# Fitting an antibody to the PA domain of transferrin receptor 1

The target is the PA domain of human transferrin receptor protein 1: SKAATVTGKLVHANFGTKKDFEDLYTPVNGSIVIVRAGKITFAEKVANAESLNAIGVLIYMDQTKFPIVNAELSFFGHAHLGTGDPYTPGF

The starting binder is an antibody Fv: VH: QVQLQESGPGLVKPSQTLSLTCSFSGFSLNTPFLEVGWIRQPSGKGLEWLAYIDKNDNKFYNPSLKSRLTISKDTSKNQVSLKITSVTAADTAVYFCARNNLGVIDYWGQGTLVTVSS VL: DIQMTQSTSSLSASVGDRVTITCRASQRGNGLLAWYQQKPGKAVKLLIYYIDNLYSGVPSRFSGSGSGTDYTLTISSLQQEDFATYFCQQEYDNTDTFGQGTKLEIK

A model of the two together, with the target as the first chain:
């Protein structure tokens, strides 16, 4: 059987600080938010995105050749990847 | 290393269906957030995105062309295919296979020219 | 849909020049803006992703900037191999749109 499919819009929110989210022109509710590592902790980035009702957060390292393959992923609530394949953990 | 290679008919007559195949290596479409798809460029013109397909068989089409496009995949063969129905001279272009990685096209094929001519 | 406009279709410059290429979106996007380089007979190359991130292997003379609707690609000191066509692209609401390209030619 198939887990619930995550079909969300992508929004890049820089470092994921409260200021970065305040500067967005695109609502993050229902979106997967992409943020770069640095400036604040992973937990702070996740908390800021969750407070705006994002469905997940992808955190990528600057200067990586494949930034999205090496990203750390957090989901909120009942959201899941569509195939059931987990990302390789990076925490 | 990631590679994408297009295969197409070269010449297609008006009103026929154009069929293209992309064979890729160095990654699998079973990877989350990857999409493979098609972009075209008429001679001396800009680029026009056509379609993407992801691991869950979600299909995304350019809205202005959606009624004429069908994208499909064969994950076991690392292939993605596109059909364009009812072609006209306006469909003459170089067709590129491309990989979309979380909103970014990180790899492109070399392109294959398709000419629509009587 | 977001329409992307590159108002300059061609630009002449000399080796060593600082070059700026602009791109304007028809409405505010979501930060998924990229720049590509196209040379005849070569595969298209990613240069800059998410507005200002330099892709691995791209020379540091390339940089991106912008926000809202206005974006730029800058080449700080033009090299012989940089003569090419440059285009911007943005993904918005699962739709990709491209600028029409800016051809950079030898002056």
């Amino acid at each position: 059987s198939k887990a619930a499919t995550v079909t969300g819009k992508l929004v890049h929110a820089n470092f994921g600080t409260k200021k970065d989210f305040e500067d967005l022109y695109t609502p993050v509710n229902g979106s997967i938010v992409i943020v770069r590592a640095g400036k604040i902790t992973f937990a702070e980035k996740v908390a800021n995105a969750e407070s705006l009702n994002a469905i997940g957060v992808l955190i990528y390292m600057d200067q990586t050749k494949f930034p999205i393959v090496n990203a750390e992923l957090s989901f909120f609530g009942h959201a899941h990847l569509g195939t059931g394949d987990p990302y390789t953990p990076g925490f | 290393q990631v590679q994408l290679q297009e295969s197409g008919p070269g010449l297609v007559k008006p009103s026929q269906t154009l069929s293209l195949t992309c064979s890729f290596s160095g990654f699998s479409l079973n990877t989350p957030f990857l999409e493979v798809g098609w972009i075209r460029q008429p001679s001396g013109k800009g680029l026009e995105w056509l379609a993407y397909i992801d691991k869950n068989d979600n299909k995304f089409y350019n809205p202005s062309l959606k009624s004429r496009l069908t994208i499909s995949k064969d994950t076991s063969k690392n292939q993605v295919s596109l059909k364009i129905t009812s072609v006209t001279a306006a469909d003459t272009a170089v067709y590129f296979c491309a990989r979309n990685n979380l909103g970014v096209i990180d790899y492109w094929g070399q392109g294959t020219l398709v000419t629509v001519s009587s | 849909d977001i329409q992307m406009t590159q108002s300059t279709s061609s630009l002449s410059a000399s080796v060593g020049d600082r070059v700026t290429i602009t791109c304007r979106a028809s409405q505010r996007g979501n930060g998924l803006l990229a720049w590509y380089q196209q040379k005849p007979g070569k595969a298209v190359k990613l240069l800059i992703y998410y507005i200002d991130n330099l892709y691995s292997g791209v020379p540091s003379r390339f940089s991106g900037s912008g926000s809202g609707t206005d974006y730029t690609l800058t080449i700080s000191s033009l090299q012989q191999e940089d003569f090419a066509t440059y285009f911007c692209q943005q993904e918005y609401d699962n739709t990709d749109t491209f600028g029409q390209g800016t051809k950079l030619e030898i002056k």

HC and LC mark the binder's heavy and light chains, each numbered sequentially; residues without either label belong to the target. All structures and binding effects discussed here are predicted by computation, not measured.

At the outset, HC P32, HC F33 and HC L102 cover a hydrophobic surface formed by the target's L10, I34, L58, I68 and L81. LC N30 hydrogen-bonds to the strand running from L10 to H12, while LC Y50 rests against H12, I34 and Y60. Salt bridges join LC D52 to R36 and LC D93 to K9. Each mutant is compared with the parent sequence, the best design so far.

## CDR-L2 and CDR-H3

Problem: What does LC N53H, in CDR-L2, do?

Solution: Predicted binding is weaker, so the mutation is dropped. Histidine keeps asparagine's hydrogen bond to the target's Y60, adds one to D62 and leans on R36. But the binder shifts, breaking the LC D52 salt bridge and parting HC L102 from I34. Those losses may outweigh the local gains.

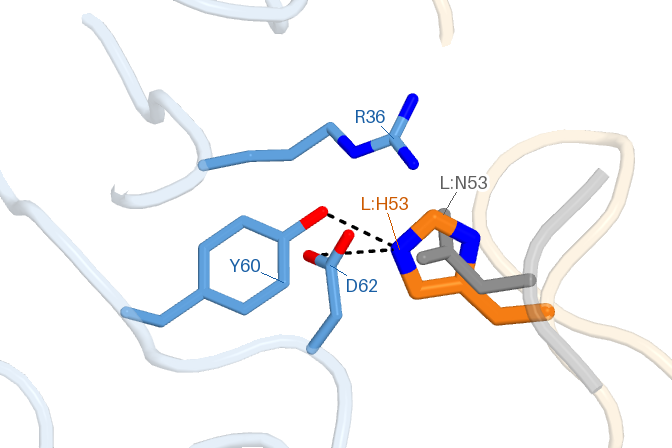
LC N53H beside target R36, Y60 and D62, with the old side chain gray, the new one orange and target residues blue. Only one of the repeated predictions is pictured each time, with dashes for its possible hydrogen bonds; the text follows the consensus of the predictions, so the two can differ.

Problem: How does HC N101D/LC T95V, changing both CDR3 loops, compare?

Solution: Predicted binding is about the same, and the parent sequence stays. HC N101 rests against I68, whereas aspartate hydrogen-bonds to its backbone. LC position 95 has no lasting contact with either side chain.

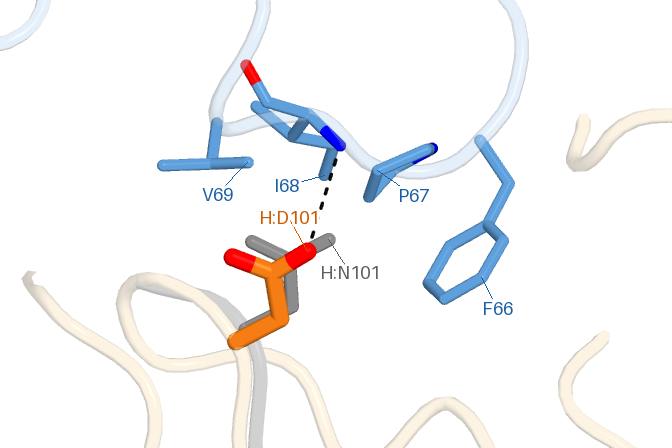
HC N101D with target F66, P67, I68 and V69.

Problem: What follows from an acidic side chain in CDR-L2, LC N53D?

Solution: There is little change in predicted binding, and the mutation is not kept. Aspartate preserves the Y60 hydrogen bond, bonds to Q63 and pairs with positively charged R36. Meanwhile the binder moves and HC L102 leaves L58 and I68, plausibly cancelling the benefit.

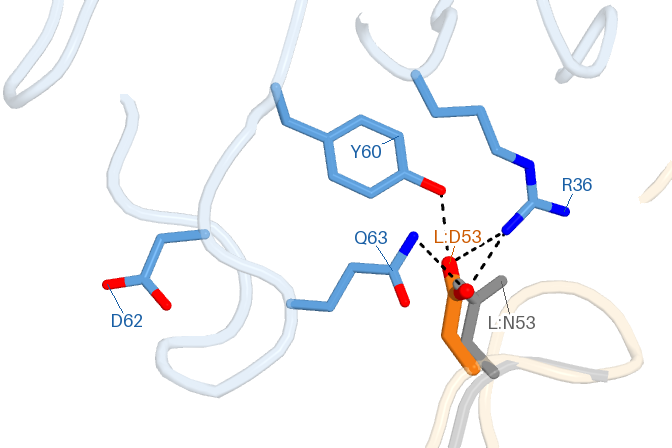
LC N53D with target R36, Y60, D62 and Q63.

Problem: And LC Y50N, in the same loop?

Solution: Predicted binding is far weaker, so tyrosine stays. Its broad ring spans the target's H12, I34 and Y60, a surface that small, polar asparagine probably cannot cover. The mutant cannot be placed reliably, so its own contacts are unknown.

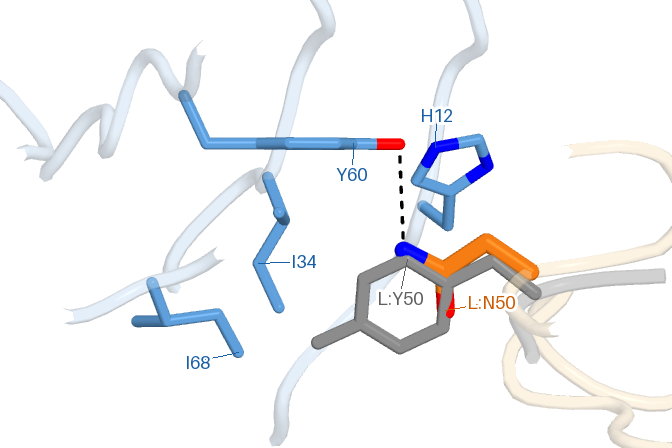
LC Y50N with target H12, I34, Y60 and I68.

## The L10–H12 strand and the rim

Problem: What happens with HC N56Y/LC N30M, in CDR-H2 and CDR-L1?

Solution: The pair gives much weaker predicted binding and is discarded. HC N56 only grazes T5, whereas LC N30 bonds to the backbone of L10 and H12 and lies against V11 and T26. Methionine lacks asparagine's hydrogen-bonding amide and is the likelier culprit, but two mutations and no dependable structure leave that open.

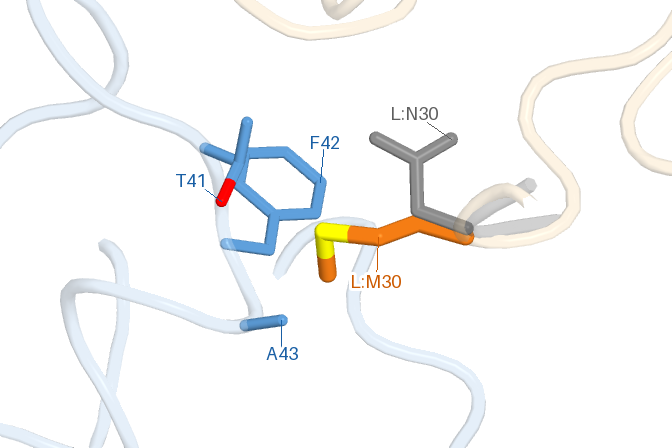
LC N30M with target T41, F42 and A43, the old binder laid onto the new pose.

Problem: Does LC Y55V, at the end of CDR-L2, make a difference?

Solution: Predicted binding holds roughly level, and tyrosine is retained. It only brushes the target's K65, and valine likewise brushes T64 and F66. The binder shifts, with HC V104 gaining F66 as HC L102 loses I34 and I68, apparently an even trade.

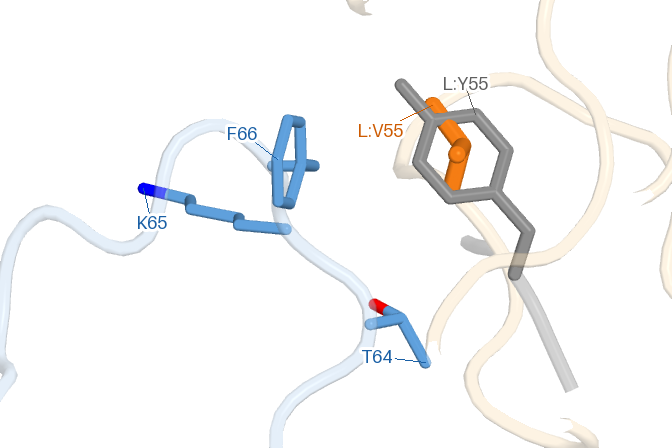
LC Y55V with target T64, K65 and F66.

Problem: How does CDR-L1 respond to LC N30Q?

Solution: Predicted binding becomes far weaker, and the mutant is set aside. No trustworthy placement emerges. Glutamine keeps the amide but carries it one carbon farther out. Together with the methionine mutant, this suggests that bonding to the target's L10 backbone depends on asparagine's reach as well as its chemistry.

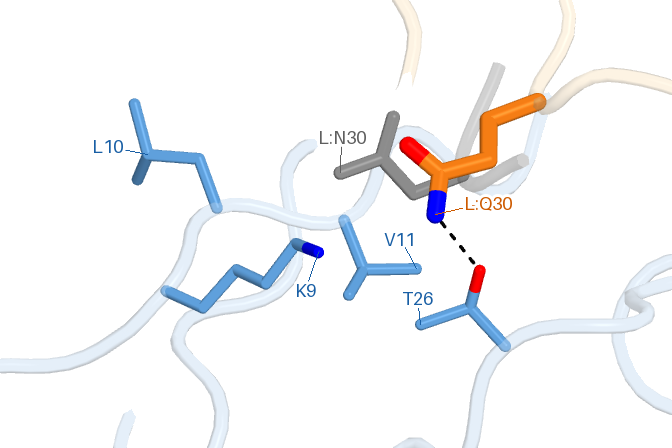
LC N30Q with target K9, L10, V11 and T26.

Problem: What about LC G31H/Y50K, spanning CDR-L1 and CDR-L2?

Solution: Much weaker binding is predicted, and neither mutation is kept. LC G31 makes only glancing contact with H12, and the mutant's arrangement is too uncertain to read. Losing the LC Y50 ring could suffice, as LC Y50N suggests, so the histidine cannot be judged separately.

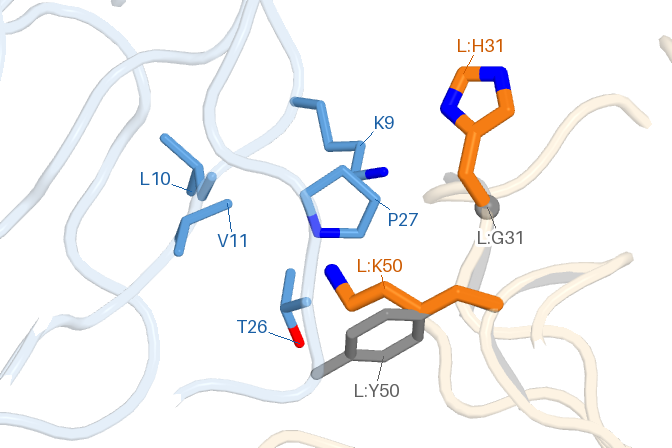
LC G31H/Y50K with target K9, L10, V11, T26 and P27, the old binder laid onto the new pose.

## The F66 loop and H12

Problem: What comes of HC E35Q/N101D, in CDR-H1 and CDR-H3?

Solution: Predicted binding is essentially unchanged, so the parent sequence stands. HC position 35 makes no steady contact before or after. Where HC N101 simply touches I68, aspartate also meets P67 and bonds to the backbone of I68 and V69. The binder shifts, however, and the salt bridge from LC D93 to K9 is lost.

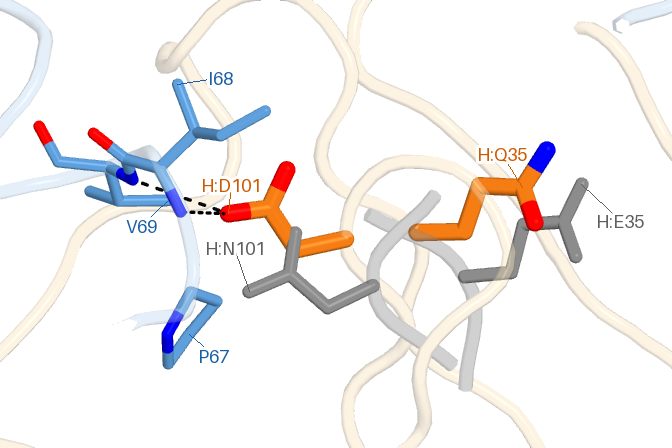
HC E35Q/N101D with target P67, I68 and V69.

Problem: How does HC N101Y/LC N53H, in CDR-H3 and CDR-L2, fare?

Solution: Predicted binding is stronger, and this mutant becomes the parent sequence. HC Y101 lies against the target's F66 and P67, good partners for an aromatic ring, and bonds to the I68 backbone. LC H53 bonds to Y60 and D62. As the binder resettles, HC F33 gains L10 and HC V104 gains F66, though LC D52 loses its salt bridge. Since LC N53H alone is unfavorable, tyrosine probably drives the gain, by itself or in concert with histidine.

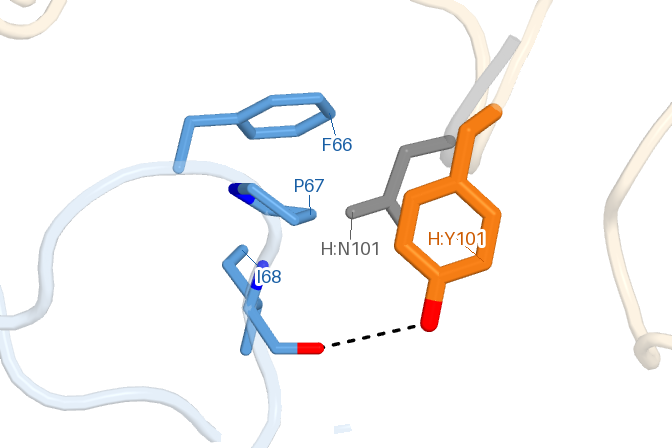
HC N101Y with target F66, P67 and I68.

Problem: What does LC G31N do in CDR-L1?

Solution: It makes predicted binding stronger and is carried forward. Glycine scarcely reaches the target's H12, while asparagine nestles against it and hydrogen-bonds to its backbone. This seems to extend the hold of neighboring LC N30 on the strand without sacrificing other contacts.

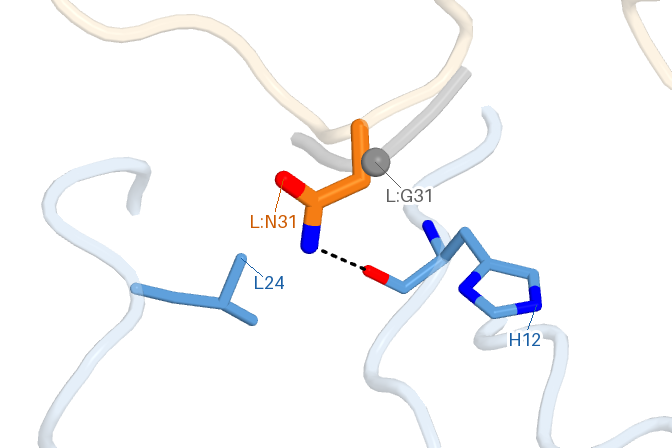
LC G31N with target H12 and L24.

## CDR-H1, CDR-H2 and the hydrophobic face

Problem: Where does HC P32Y/K55R, in CDR-H1 and CDR-H2, lead?

Solution: Predicted binding hardly moves, and the pair is not adopted. Proline touches L81; tyrosine also reaches D85, Y87, T88 and P89, with a hydrogen bond to D85. Arginine, like lysine, only skims the target. HC L102 loses I34, which may offset the wider contact with this loop.

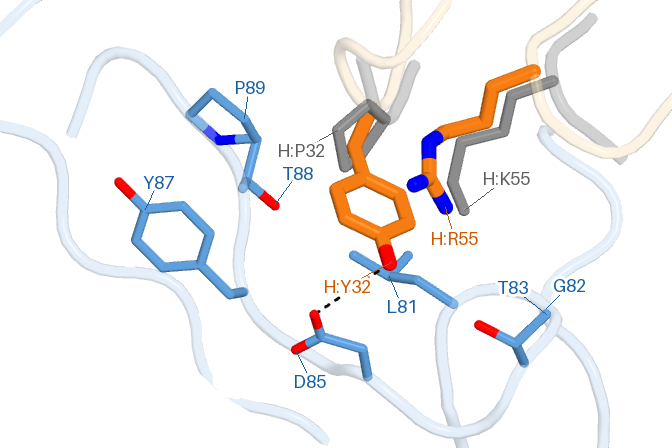
HC P32Y/K55R with target L81, T83, D85, Y87, T88 and P89.

Problem: What is the effect of HC P32I/LC L32F, in the two CDR1 loops?

Solution: The result is weaker predicted binding, and both are dropped. Isoleucine trades proline's L81 contact for V6 and F91. Phenylalanine spreads beyond leucine's partner, L10, onto V11, H12 and I34, while LC N30 loses its bond to L10 and LC Y50 loses I34. The ring may crowd these neighbors, though neither mutation is tested alone.

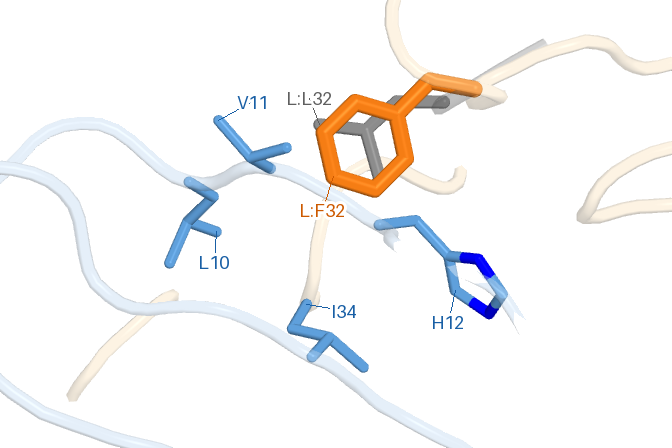
LC L32F with target L10, V11, H12 and I34.

Problem: What does HC E35Q, in CDR-H1, do by itself?

Solution: Predicted binding is slightly stronger, and the mutation joins the parent sequence. Neither glutamate nor glutamine steadily touches the target, so contacts do not explain this small gain, which is absent in the earlier pairing with HC N101D.

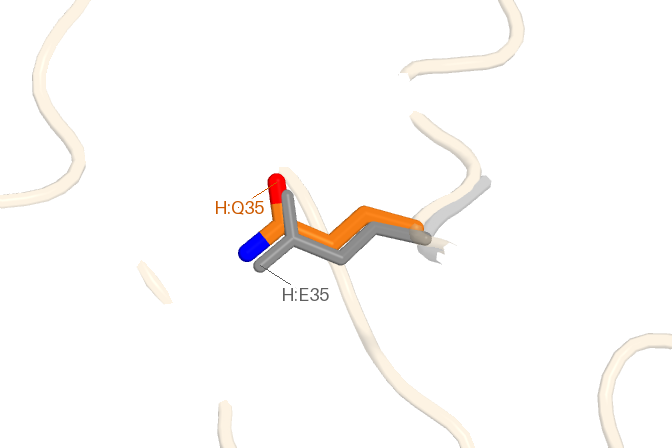
HC E35Q, with no target residue close enough to be drawn.

Problem: And HC F33T, in the same loop?

Solution: Predicted binding turns weaker, so phenylalanine remains. Its ring now sits among the target's L10, I32, L73, L81 and Y87, whereas threonine just grazes L10 and I32. The smaller, more polar side chain presumably leaves this hydrophobic patch poorly filled. HC Y101 also loses P67, and HC D106 loses F66.

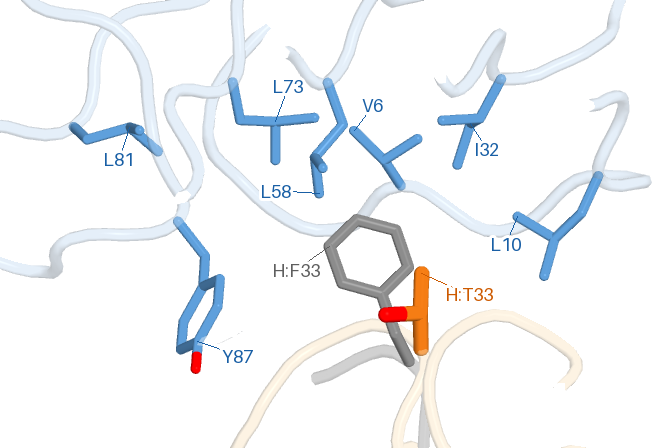
HC F33T with target L10, I32, L73, L81 and Y87 among the residues drawn.

Problem: How does HC K55L/LC T95V, in CDR-H2 and CDR-L3, compare?

Solution: Predicted binding is much as before, and the parent sequence is retained. Lysine and leucine both merely brush L81, and LC position 95 again finds no steady partner. Added hydrophobicity probably offers little where there is so little target surface to cover.

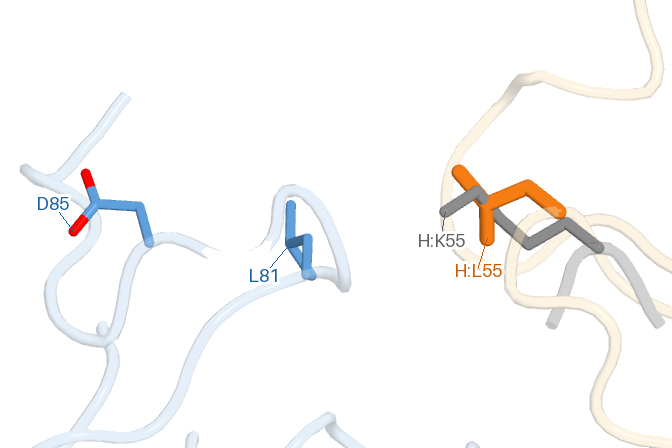
HC K55L with target L81 and D85.

## The patch around R36 and Y60

Problem: What happens in CDR-L2 with LC H53Y?

Solution: Weaker binding is predicted, and histidine stays. Histidine lies against R36 and Y60 and hydrogen-bonds to Y60; tyrosine bonds to H12 instead and also reaches Q63. The binder shifts, taking HC F33 off L73 and HC L102 off L58. The larger ring may be accommodated at the expense of the hydrophobic face.

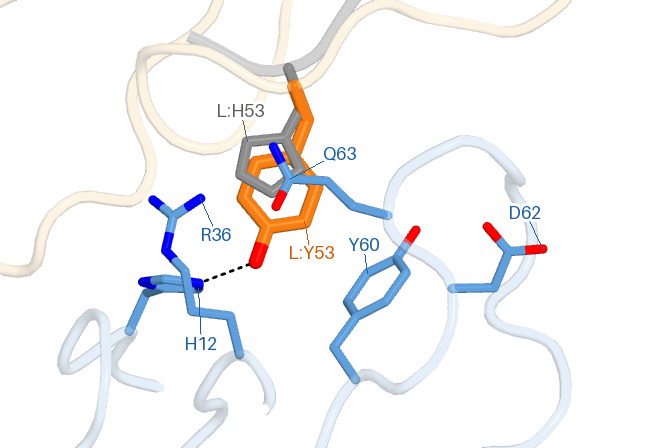
LC H53Y with target H12, R36, Y60, D62 and Q63.

Problem: What about LC H53L at the same position?

Solution: Predicted binding is about equal, and the mutation is not taken up. Leucine keeps contact with Y60 but gives up the hydrogen bond and R36, suggesting that neither is essential. HC L102 loses L58 here too, so that loss alone cannot explain the tyrosine result. New contacts from HC N58 and HC F60 to the target's T7 may compensate.

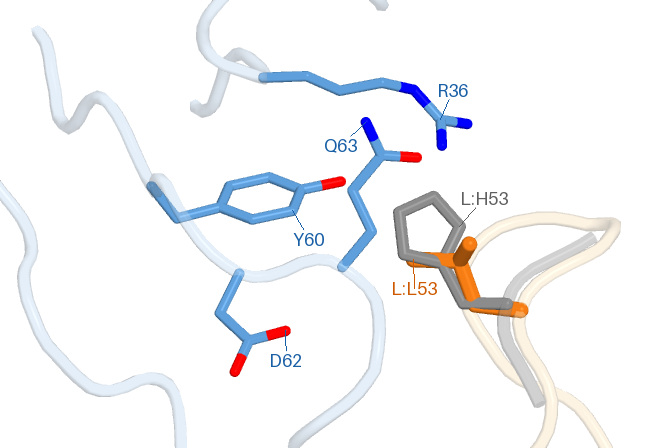
LC H53L with target R36, Y60, D62 and Q63.

## The whole interface

The best design carries HC E35Q/N101Y and LC G31N/N53H. Its predicted binding is far stronger than that of the starting design, with moderate confidence in the modelled interface.

Its sequence is: VH: QVQLQESGPGLVKPSQTLSLTCSFSGFSLNTPFLQVGWIRQPSGKGLEWLAYIDKNDNKFYNPSLKSRLTISKDTSKNQVSLKITSVTAADTAVYFCARNYLGVIDYWGQGTLVTVSS VL: DIQMTQSTSSLSASVGDRVTITCRASQRGNNLLAWYQQKPGKAVKLLIYYIDHLYSGVPSRFSGSGSGTDYTLTISSLQQEDFATYFCQQEYDNTDTFGQGTKLEIK

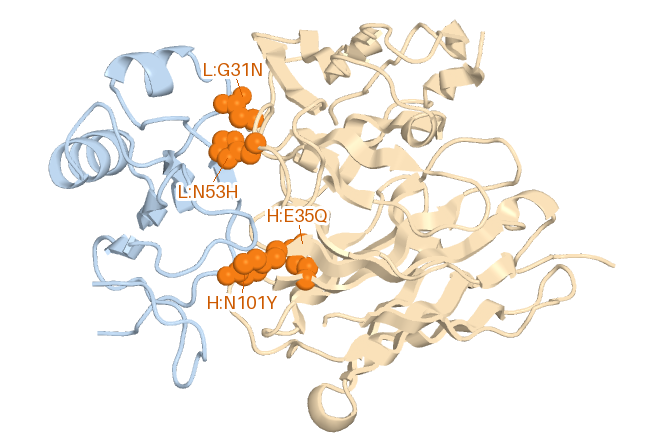
The final complex, with the target pale blue, the binder pale orange and side chains that differ from the start as orange spheres.

What, then, does this target want? The predictions favor large nonpolar or aromatic side chains across its hydrophobic face: HC F33 among L10, I32, L73, L81 and Y87, HC L102 on I34, L58 and I68, and LC Y50 over H12, I34 and Y60. They also favor tyrosine at HC 101 against F66 and P67, at least alongside LC H53. Along the L10–H12 strand, they prefer short amides that bond to the backbone, as LC N30 and LC N31 do.

LC position 53 accepts histidine or leucine in the final setting, and glutamine has a slight, unexplained edge at HC 35. The predictions argue against replacing the rings of HC F33 or LC Y50 with small polar groups, lengthening LC N30, or placing tyrosine at LC 53. They also give little reward for extra contacts at one position when established ones are lost elsewhere.